How does a small protein grip a surface that mixes greasy side chains, exposed backbone and a scattering of arginines? Nonpolar groups need cover, while any polar group that loses its water needs a new partner. That is the problem posed by this site on an acyltransferase from a Phycisphaerae bacterium. All structures and binding outcomes here are computed, and none is measured.

The target reads: MKCGIRVRVRRSVVIDKPWNVEVDDLVMFGDGAIVNAGEKITIGKRTTISQYAMLITVSGTTESGGKLDVRKEIKIEDDCWVASDAVVLPGSVIEEGVVVGARGCVDGRLPRWKICTGEPAVPRGDRVLYGTT

The starting design, a 69-residue minibinder, reads: DKKELLEKLAIELANELSEEVFGSLPSRPVIVYAPDDGNTVFAETDNGIKIQIELDEDGKIHIYVEIFN

Predicted complex (target, then binder):
């Protein structure tokens, strides 16, 4: 796994095919997080992947419930929080500063600095932090 | 209203956790933000505490905490 400085990974984290995973500085993985990198996964600086969250680049289900093997990269930008038990599906792009609410299911692109919750996770408000515009 | 109660709970919890885990309050006020569903609140501190509180349809409160130091 290519990783930046001060990356923290709890002992219980499972990373499949770590050669496909690139994490930038100060990324944190909580207990029980699962990283299934059948395709490339990139994670930007200061992003937190909370406990039991799953990043999945290969899925055996289709968007419509038919049978199709989906294999697509995942990109998570800087300053994101993928909260507890959230699932990030193949091809998802989580833009800078997004929070994915607990148990949320990401299937697509989430716009920067938004609160995204539900199944599927969709923008429902603005995330505001110190020094953001 | 219940959003204000969840916000108050989130702020109190963030400050309590900061003192318990780090021995001091956060140096800046707890930031609180919420989606438009009226049932969920998020709180973050400048020393690394992240909290989500949500009220489900059965009236139960769920609290999710992430602390990295």
């Amino acid at each position: 796994m290519k990783c930046g400085i001060r990356v923290r990974v709890r002992r219980s984290v499972v990373i499949d095919k770590p050669w496909n995973v690139e994490v930038d500085d100060l990324v944190m993985f909580g207990d029980g997080a699962i990283v299934n990198a059948g395709e490339k996964i990139t994670i930007g600086k200061r992003t937190t992947i909370s406990q039991y969250a799953m990043l999945i680049t290969v899925s055996g289900t289709t968007e419509s419930g038919g049978k199709l093997d989906v294999r697509k990269e995942i990109k998570i930008e800087d300053d994101c929080w993928v909260a507890s038990d959230a699932v990030v599906l193949p091809g998802s792009v989580i833009e800078e500063g997004v929070v994915v609410g607990a148990r949320g299911c990401v299937d697509g692109r989430l716009p920067r600095w938004k609160i995204c919750t539900g199944e599927p996770a969709v923008p429902r408000g603005d995330r505001v932090l110190y020094g953001t515009t | 209203d219940k959003k204000e109660l969840l916000e108050k709970l989130a702020i109190e919890l963030a400050n309590e956790l900061s003192e318990e885990v780090f021995g001091s309050l956060p140096s800046r006020p707890v930031i609180v933000y919420a989606p438009d569903d009226g049932n969920t609140v998020f709180a973050e501190t400048d020393n690394g505490i992240k909290i989500q509180i949500e009220l489900d349809e059965d009236g139960k409160i769920h609290i999710y905490v992430e602390i990295f130091n």

Each step mutates the best binder so far, the reference, and is judged against it. We begin with the starting design in that role.

## Step 1: Position 30

Val30Phe: keep or toss? Toss; predicted binding worsens sharply. Either side chain only grazes target Tyr130 from this loop, but binder Pro29 and Ile31 now lose that tyrosine, and binder Tyr33 loses its hydrogen bond to target Arg127. The bulky ring probably disturbs its neighbors.

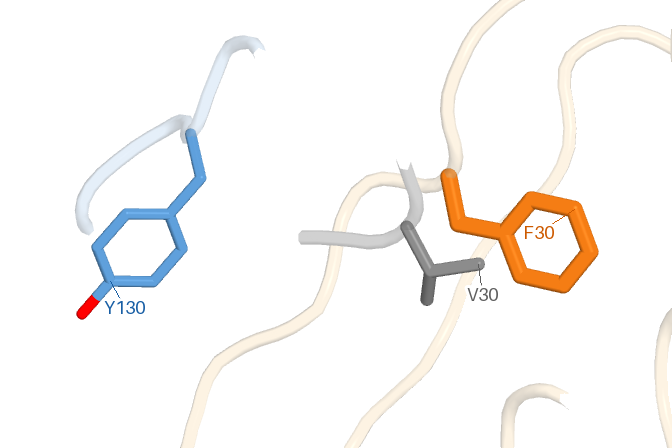
Val30Phe near target Tyr130, with the old side chain gray, the new one orange and target residues blue. These views use one predicted model apiece and draw its polar contacts as dashes; the text counts only contacts that most of the models share.

## Step 2: Positions 54 and 64

Should we expect Glu54Gln/Tyr64Glu to leave binding intact, or change it? Change it, for the worse, the prediction says. On neighboring binder strands, Glu54 forms a salt bridge with target Arg103 and Tyr64 hydrogen-bonds to it. Neither replacement engages that arginine, which may explain the loss.

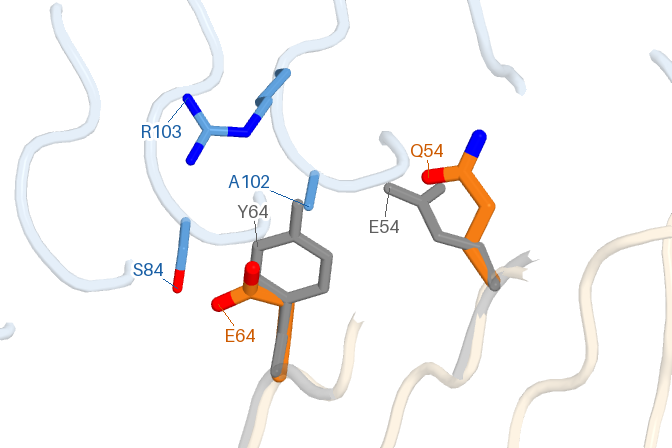
Glu54Gln/Tyr64Glu with target Ser84, Ala102 and Arg103.

## Step 3: Positions 50 and 66

What does Lys50Glu/Glu66Lys do to binding? It weakens predicted binding greatly. In the reference, binder Lys50 lies against target Trp81 and binder Glu66 hydrogen-bonds to target Ser50. Swapping the charges preserves their sum but leaves no reliable model of the complex, so placement seems to matter.

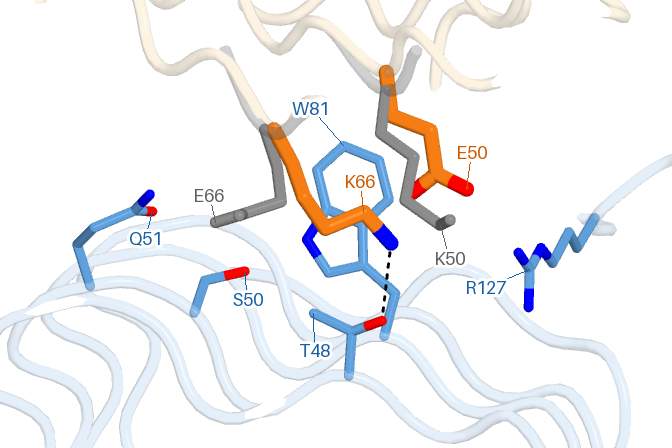
Lys50Glu/Glu66Lys with target Thr48, Ser50, Gln51, Trp81 and Arg127.

## Step 4: Positions 52 and 68

Gln52Glu/Phe68Asn: keep or toss? Either; predicted binding hardly moves, and the reference stands. Binder Glu52 matches glutamine's shape and retains the hydrogen bond to the backbone of target Ala102. Binder Asn68 still touches target Met28 and trades the ring's contact with target Thr48 for a hydrogen bond.

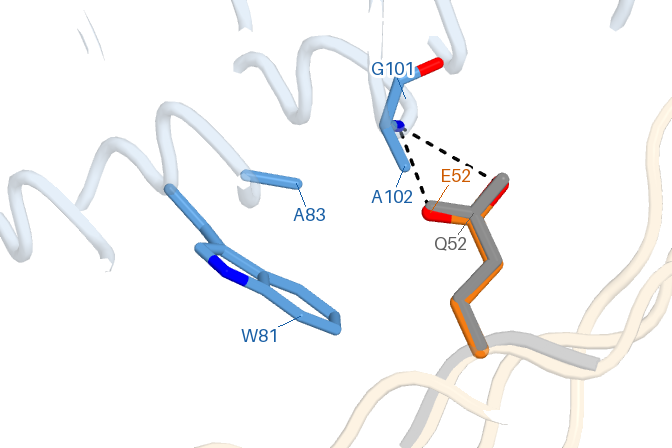
Gln52Glu with target Trp81, Ala83, Gly101 and Ala102.

## Step 5: Position 52

Should we expect Gln52Phe to leave binding intact? No; predicted binding is far worse, and the binder's placement becomes uncertain. On the third strand, glutamine fits against target Gly101 and Ala102. A ring cannot make its hydrogen bond to the backbone there and may be too wide.

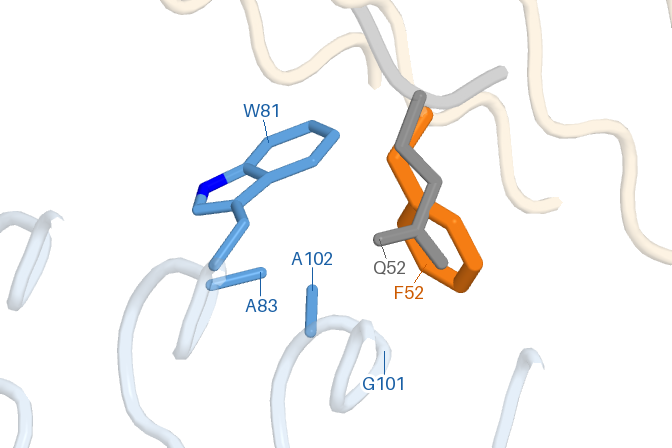
Gln52Phe with target Trp81, Ala83, Gly101 and Ala102.

## Step 6: Position 28

What does Arg28Leu do to binding? Nothing notable; predicted binding holds steady, and the reference is unchanged. Both residues rest on target Tyr130 from a binder loop, suggesting that this contact needs hydrocarbon more than charge.

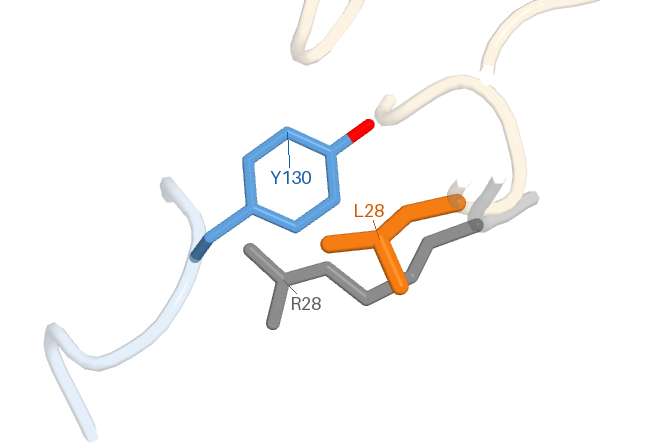
Arg28Leu beside target Tyr130.

## Step 7: Position 35

Pro35Trp: keep or toss? Toss; predicted binding falls steeply. The compact proline sits in the loop after the binder's first strand, against target Ile115 and Arg124. Tryptophan yields no dependable arrangement, perhaps for lack of room.

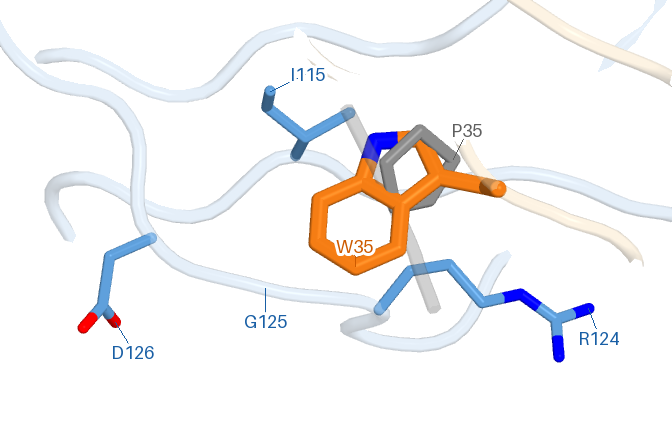
Pro35Trp with target Ile115, Arg124, Gly125 and Asp126.

## Step 8: Position 35 again

Should we expect Pro35Tyr to leave binding intact, or change it? Change it, much for the worse in the prediction. Again the binder cannot be placed with confidence. Even a single aromatic ring seems too much beside target Ile115 and Arg124.

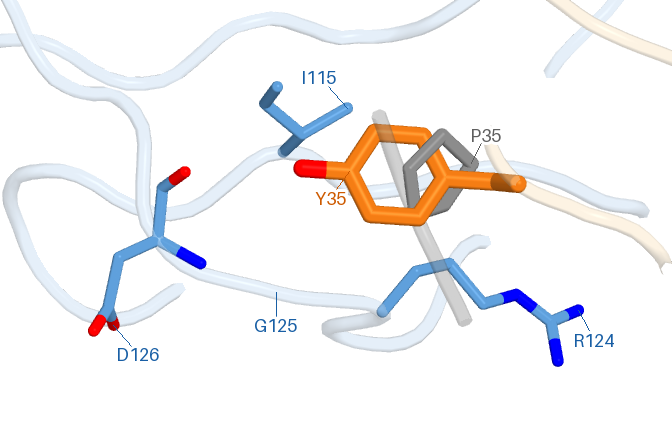
Pro35Tyr with target Ile115, Arg124, Gly125 and Asp126.

## Step 9: Positions 29 and 66

What does Pro29Arg/Glu66Arg do to binding? It weakens predicted binding. Loop position 29 loses its backbone hydrogen bond to target Tyr130, while binder Arg66 hydrogen-bonds to target Gln51 instead of Ser50. Either change could be responsible.

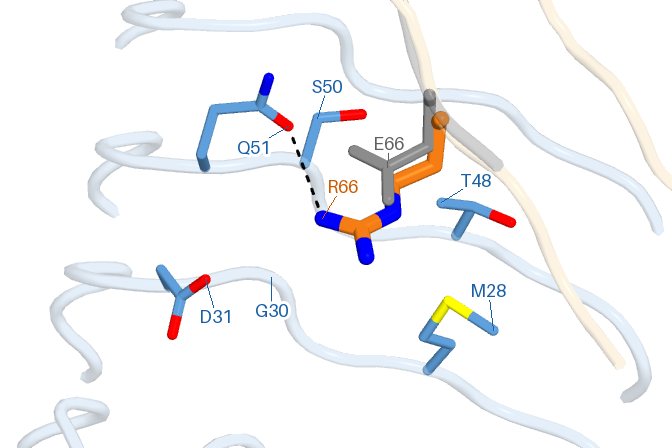
Glu66Arg with target Met28, Gly30, Asp31, Thr48, Ser50 and Gln51.

## Step 10: Positions 7 and 68

Glu7Val/Phe68Leu: keep or toss? Keep; predicted binding improves, and both mutations enter the reference. In the binder's first helix, Glu7 has no lasting target contact, whereas Val7 meets target Tyr130. That tyrosine leaves binder Arg28, Pro29 and Ile31 for Lys3, Val7 and Val32, the last adding a backbone-to-backbone hydrogen bond. Binder Leu68 keeps target Met28 but loses Thr48. The tyrosine's new seat plausibly drives the gain, though neither mutation is tested alone.

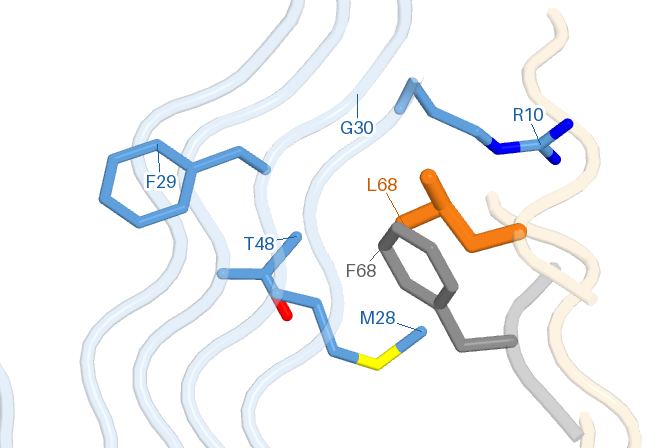
Phe68Leu with target Arg10, Met28, Phe29, Gly30 and Thr48.

## Step 11: Positions 50 and 69

Should we expect Lys50Ile/Asn69Asp to leave binding intact? No; predicted binding drops sharply, with no trustworthy complex. Binder Lys50 spans target Thr48 and Trp81, and the terminal Asn69 hydrogen-bonds through its backbone to target Arg10. Short, branched isoleucine may lack lysine's reach, but the added charge could also matter.

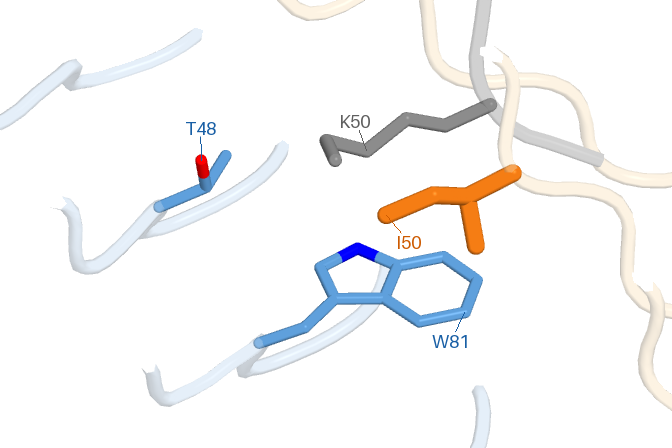
Lys50Ile with target Thr48 and Trp81.

## Step 12: Positions 42 and 64

What does Phe42Leu/Tyr64Arg do to binding? It weakens predicted binding. On the binder's second strand, Phe42 covers target Trp81, Val99, Gly101 and Ile115; leucine reaches only the first two. Binder Arg64 gains a salt bridge with target Asp85 but sits near the like-charged Arg103, and binder Gln52 loses its hydrogen bond. The losses apparently outweigh the new bridge.

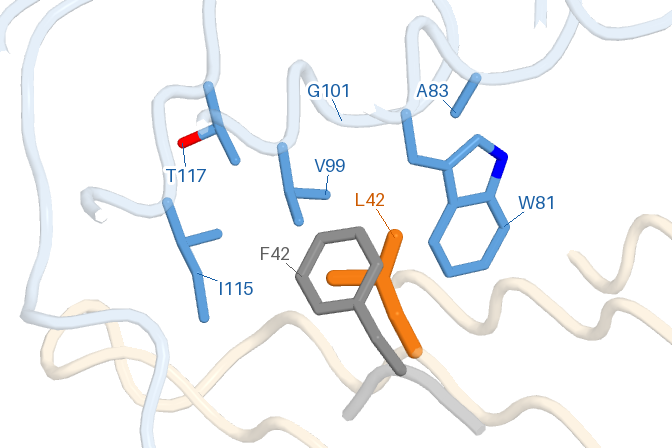
Phe42Leu with target Trp81, Ala83, Val99, Gly101, Ile115 and Thr117.

## Step 13: Positions 31 and 68

Ile31Gln/Leu68Phe: keep or toss? Keep; predicted binding improves, and this becomes the reference. On the binder's first strand, Gln31 touches target Leu129 as isoleucine does. On the fourth, the restored ring extends from target Met28 to Gly30 and Thr48. Broader coverage may be the reason, although glutamine's share is unknown.

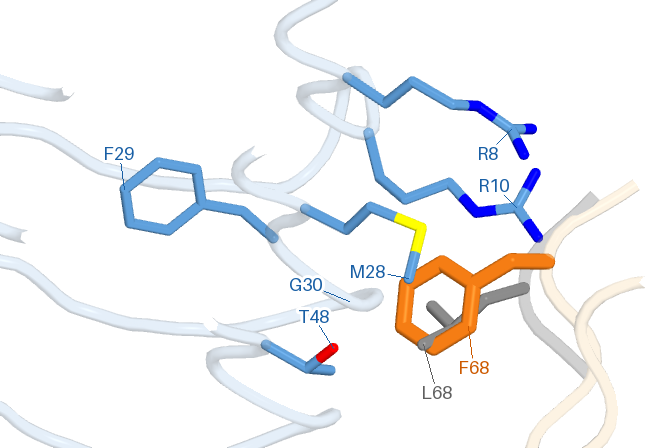
Leu68Phe with target Arg8, Arg10, Met28, Phe29, Gly30 and Thr48.

## Step 14: Positions 3 and 42

Should we expect Lys3Asp/Phe42Tyr to leave binding intact, or change it? Change it, for a large predicted loss. Binder Lys3 lies along target Tyr130, a contact the short aspartate drops. Binder Tyr42 keeps most of phenylalanine's partners, losing target Thr117, but brings a hydroxyl to a largely nonpolar patch. Both could be costly.

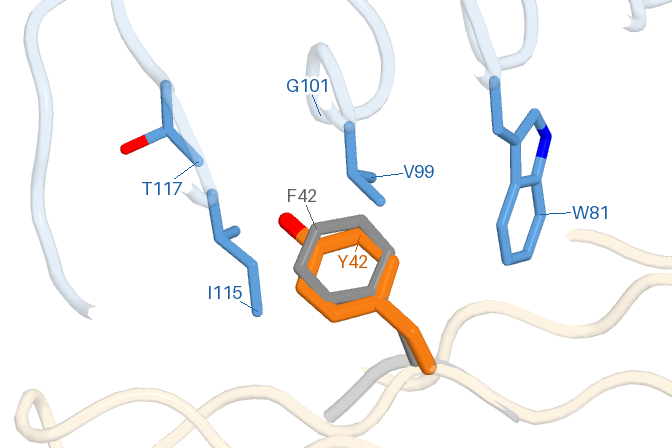
Phe42Tyr with target Trp81, Val99, Gly101, Ile115 and Thr117.

## Step 15: Positions 44 and 66

What does Glu44Arg/Glu66Asp do to binding? It weakens predicted binding greatly. On the second strand, Glu44's salt bridge with target Arg127 gives way to two positive charges close together, a likely penalty. The shorter binder Asp66 also misses the hydrogen bond to target Ser50, while keeping one to the backbone of target Gln51.

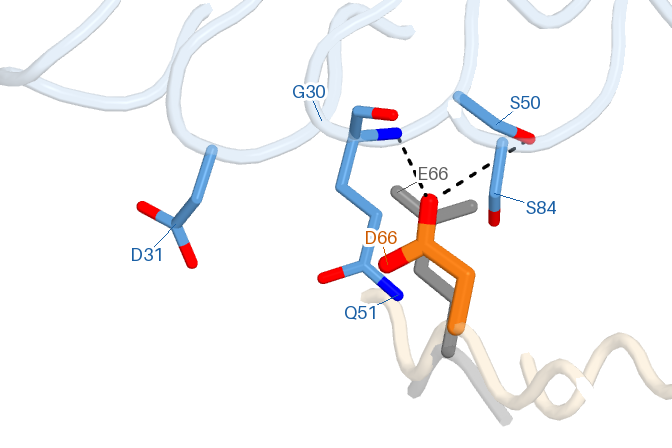
Glu66Asp with target Gly30, Asp31, Ser50, Gln51 and Ser84.

## Step 16: Position 64

Tyr64Phe: keep or toss? Either; predicted binding is about the same, and tyrosine stays. The ring still rests on target Ala102 and Arg103, contact with target Ser84 goes, and binder Glu54 regains its salt bridge with Arg103. The hydroxyl appears dispensable.

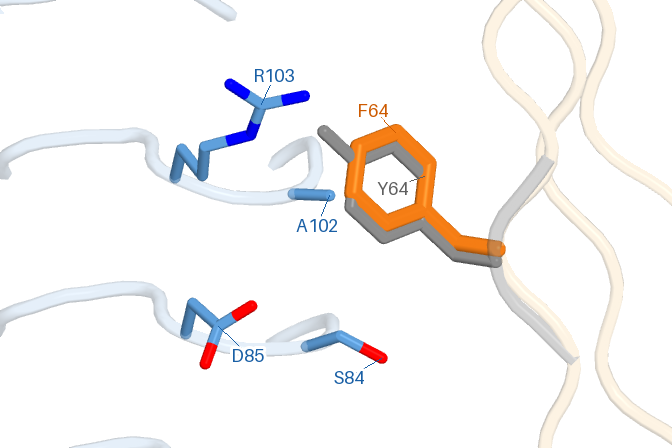
Tyr64Phe with target Ser84, Asp85, Ala102 and Arg103.

## Step 17: Positions 42 and 66

Should we expect Phe42Tyr/Glu66Leu to leave binding intact? No; it is predicted to suffer badly. Binder Leu66 touches target Ser50 but cannot replace glutamate's hydrogen bonds to Ser50 and Gln51. Binder Tyr42 again loses target Thr117. Two large setbacks cast suspicion on this tyrosine without isolating it.

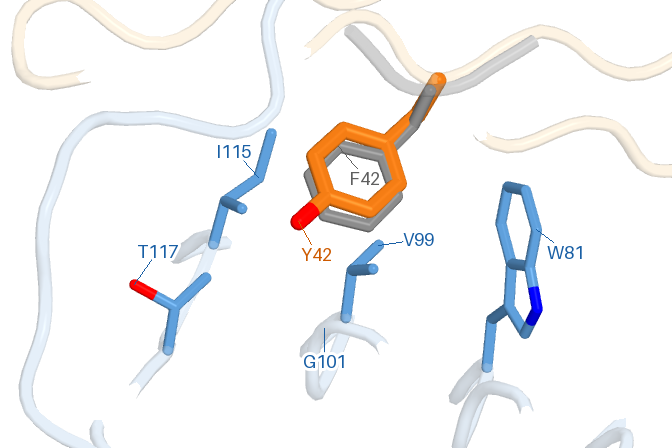
Phe42Tyr with target Trp81, Val99, Gly101, Ile115 and Thr117.

## Step 18: Position 35

What does Pro35Thr do to binding? It strengthens predicted binding, and joins the reference. Threonine keeps proline's contact with target Arg124 but gives up Ile115, while binder Asp36 settles against Arg124. The contacts do not fully explain the gain; perhaps a small residue without proline's rigid ring lets the loop adjust.

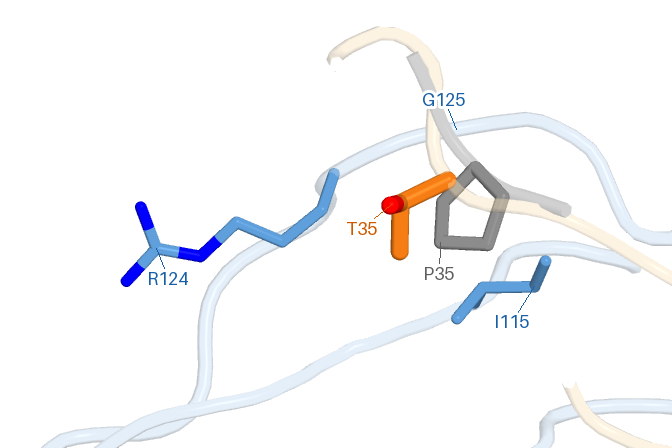
Pro35Thr with target Ile115, Arg124 and Gly125.

## Step 19: Positions 42 and 68

Phe42Ile/Phe68Leu: keep or toss? Toss; predicted binding worsens sharply. Binder Ile42 loses target Gly101, binder Leu68 loses target Gly30 and Thr48, and binder Val65 loses its backbone hydrogen bond to target Gln51. Since Leu68 also appears in an improved design, position 42 is the likelier culprit.

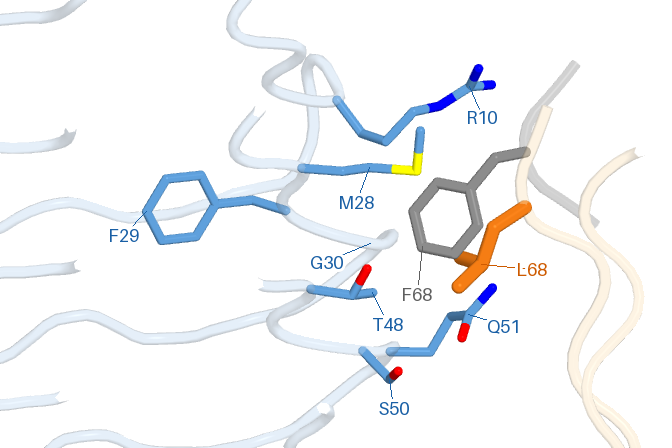
Phe68Leu with target Arg10, Met28, Phe29, Gly30, Thr48, Ser50 and Gln51.

## What the target wants

The best design comes from step 18 and carries Glu7Val/Ile31Gln/Pro35Thr. It is predicted to bind far better than the start, with a confidently modelled interface.

Its sequence is: DKKELLVKLAIELANELSEEVFGSLPSRPVQVYATDDGNTVFAETDNGIKIQIELDEDGKIHIYVEIFN

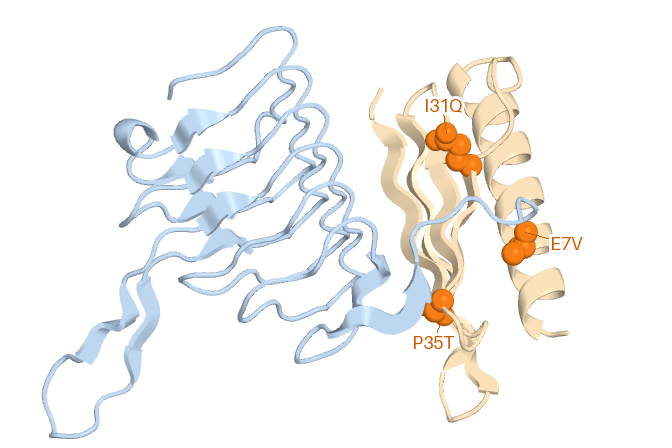
The final complex, with the target pale blue, the binder pale orange and side chains that differ from the start as orange spheres.

So which binder residues do the predictions favor? At the center, Phe42 covers the target's Trp81, Val99, Gly101 and Ile115, and every design replacing it fares worse, though always with a second mutation. Lys3, Val7 and Val32 give target Tyr130 a hydrocarbon seat and a backbone partner. Position 35 favors small threonine beside target Arg124, where Asp36 pairs backbone to backbone.

Around these, the predictions favor Glu44 opposite target Arg127, long Lys50 across target Trp81, slender glutamine or glutamate at 52 for the backbone of target Ala102, and Glu66 for target Ser50 and Gln51. Either aromatic tried at 64 serves against target Arg103, and phenylalanine suits 68, though that position is more forgiving. The evidence at 3, 7, 44, 50, 66 and 68 comes from paired mutations and is less certain.

And what should a designer avoid? The predictions argue against aromatic bulk at 30, 35 and 52, positive charges facing the target's arginines, and trading away the hydrogen bonds at 66.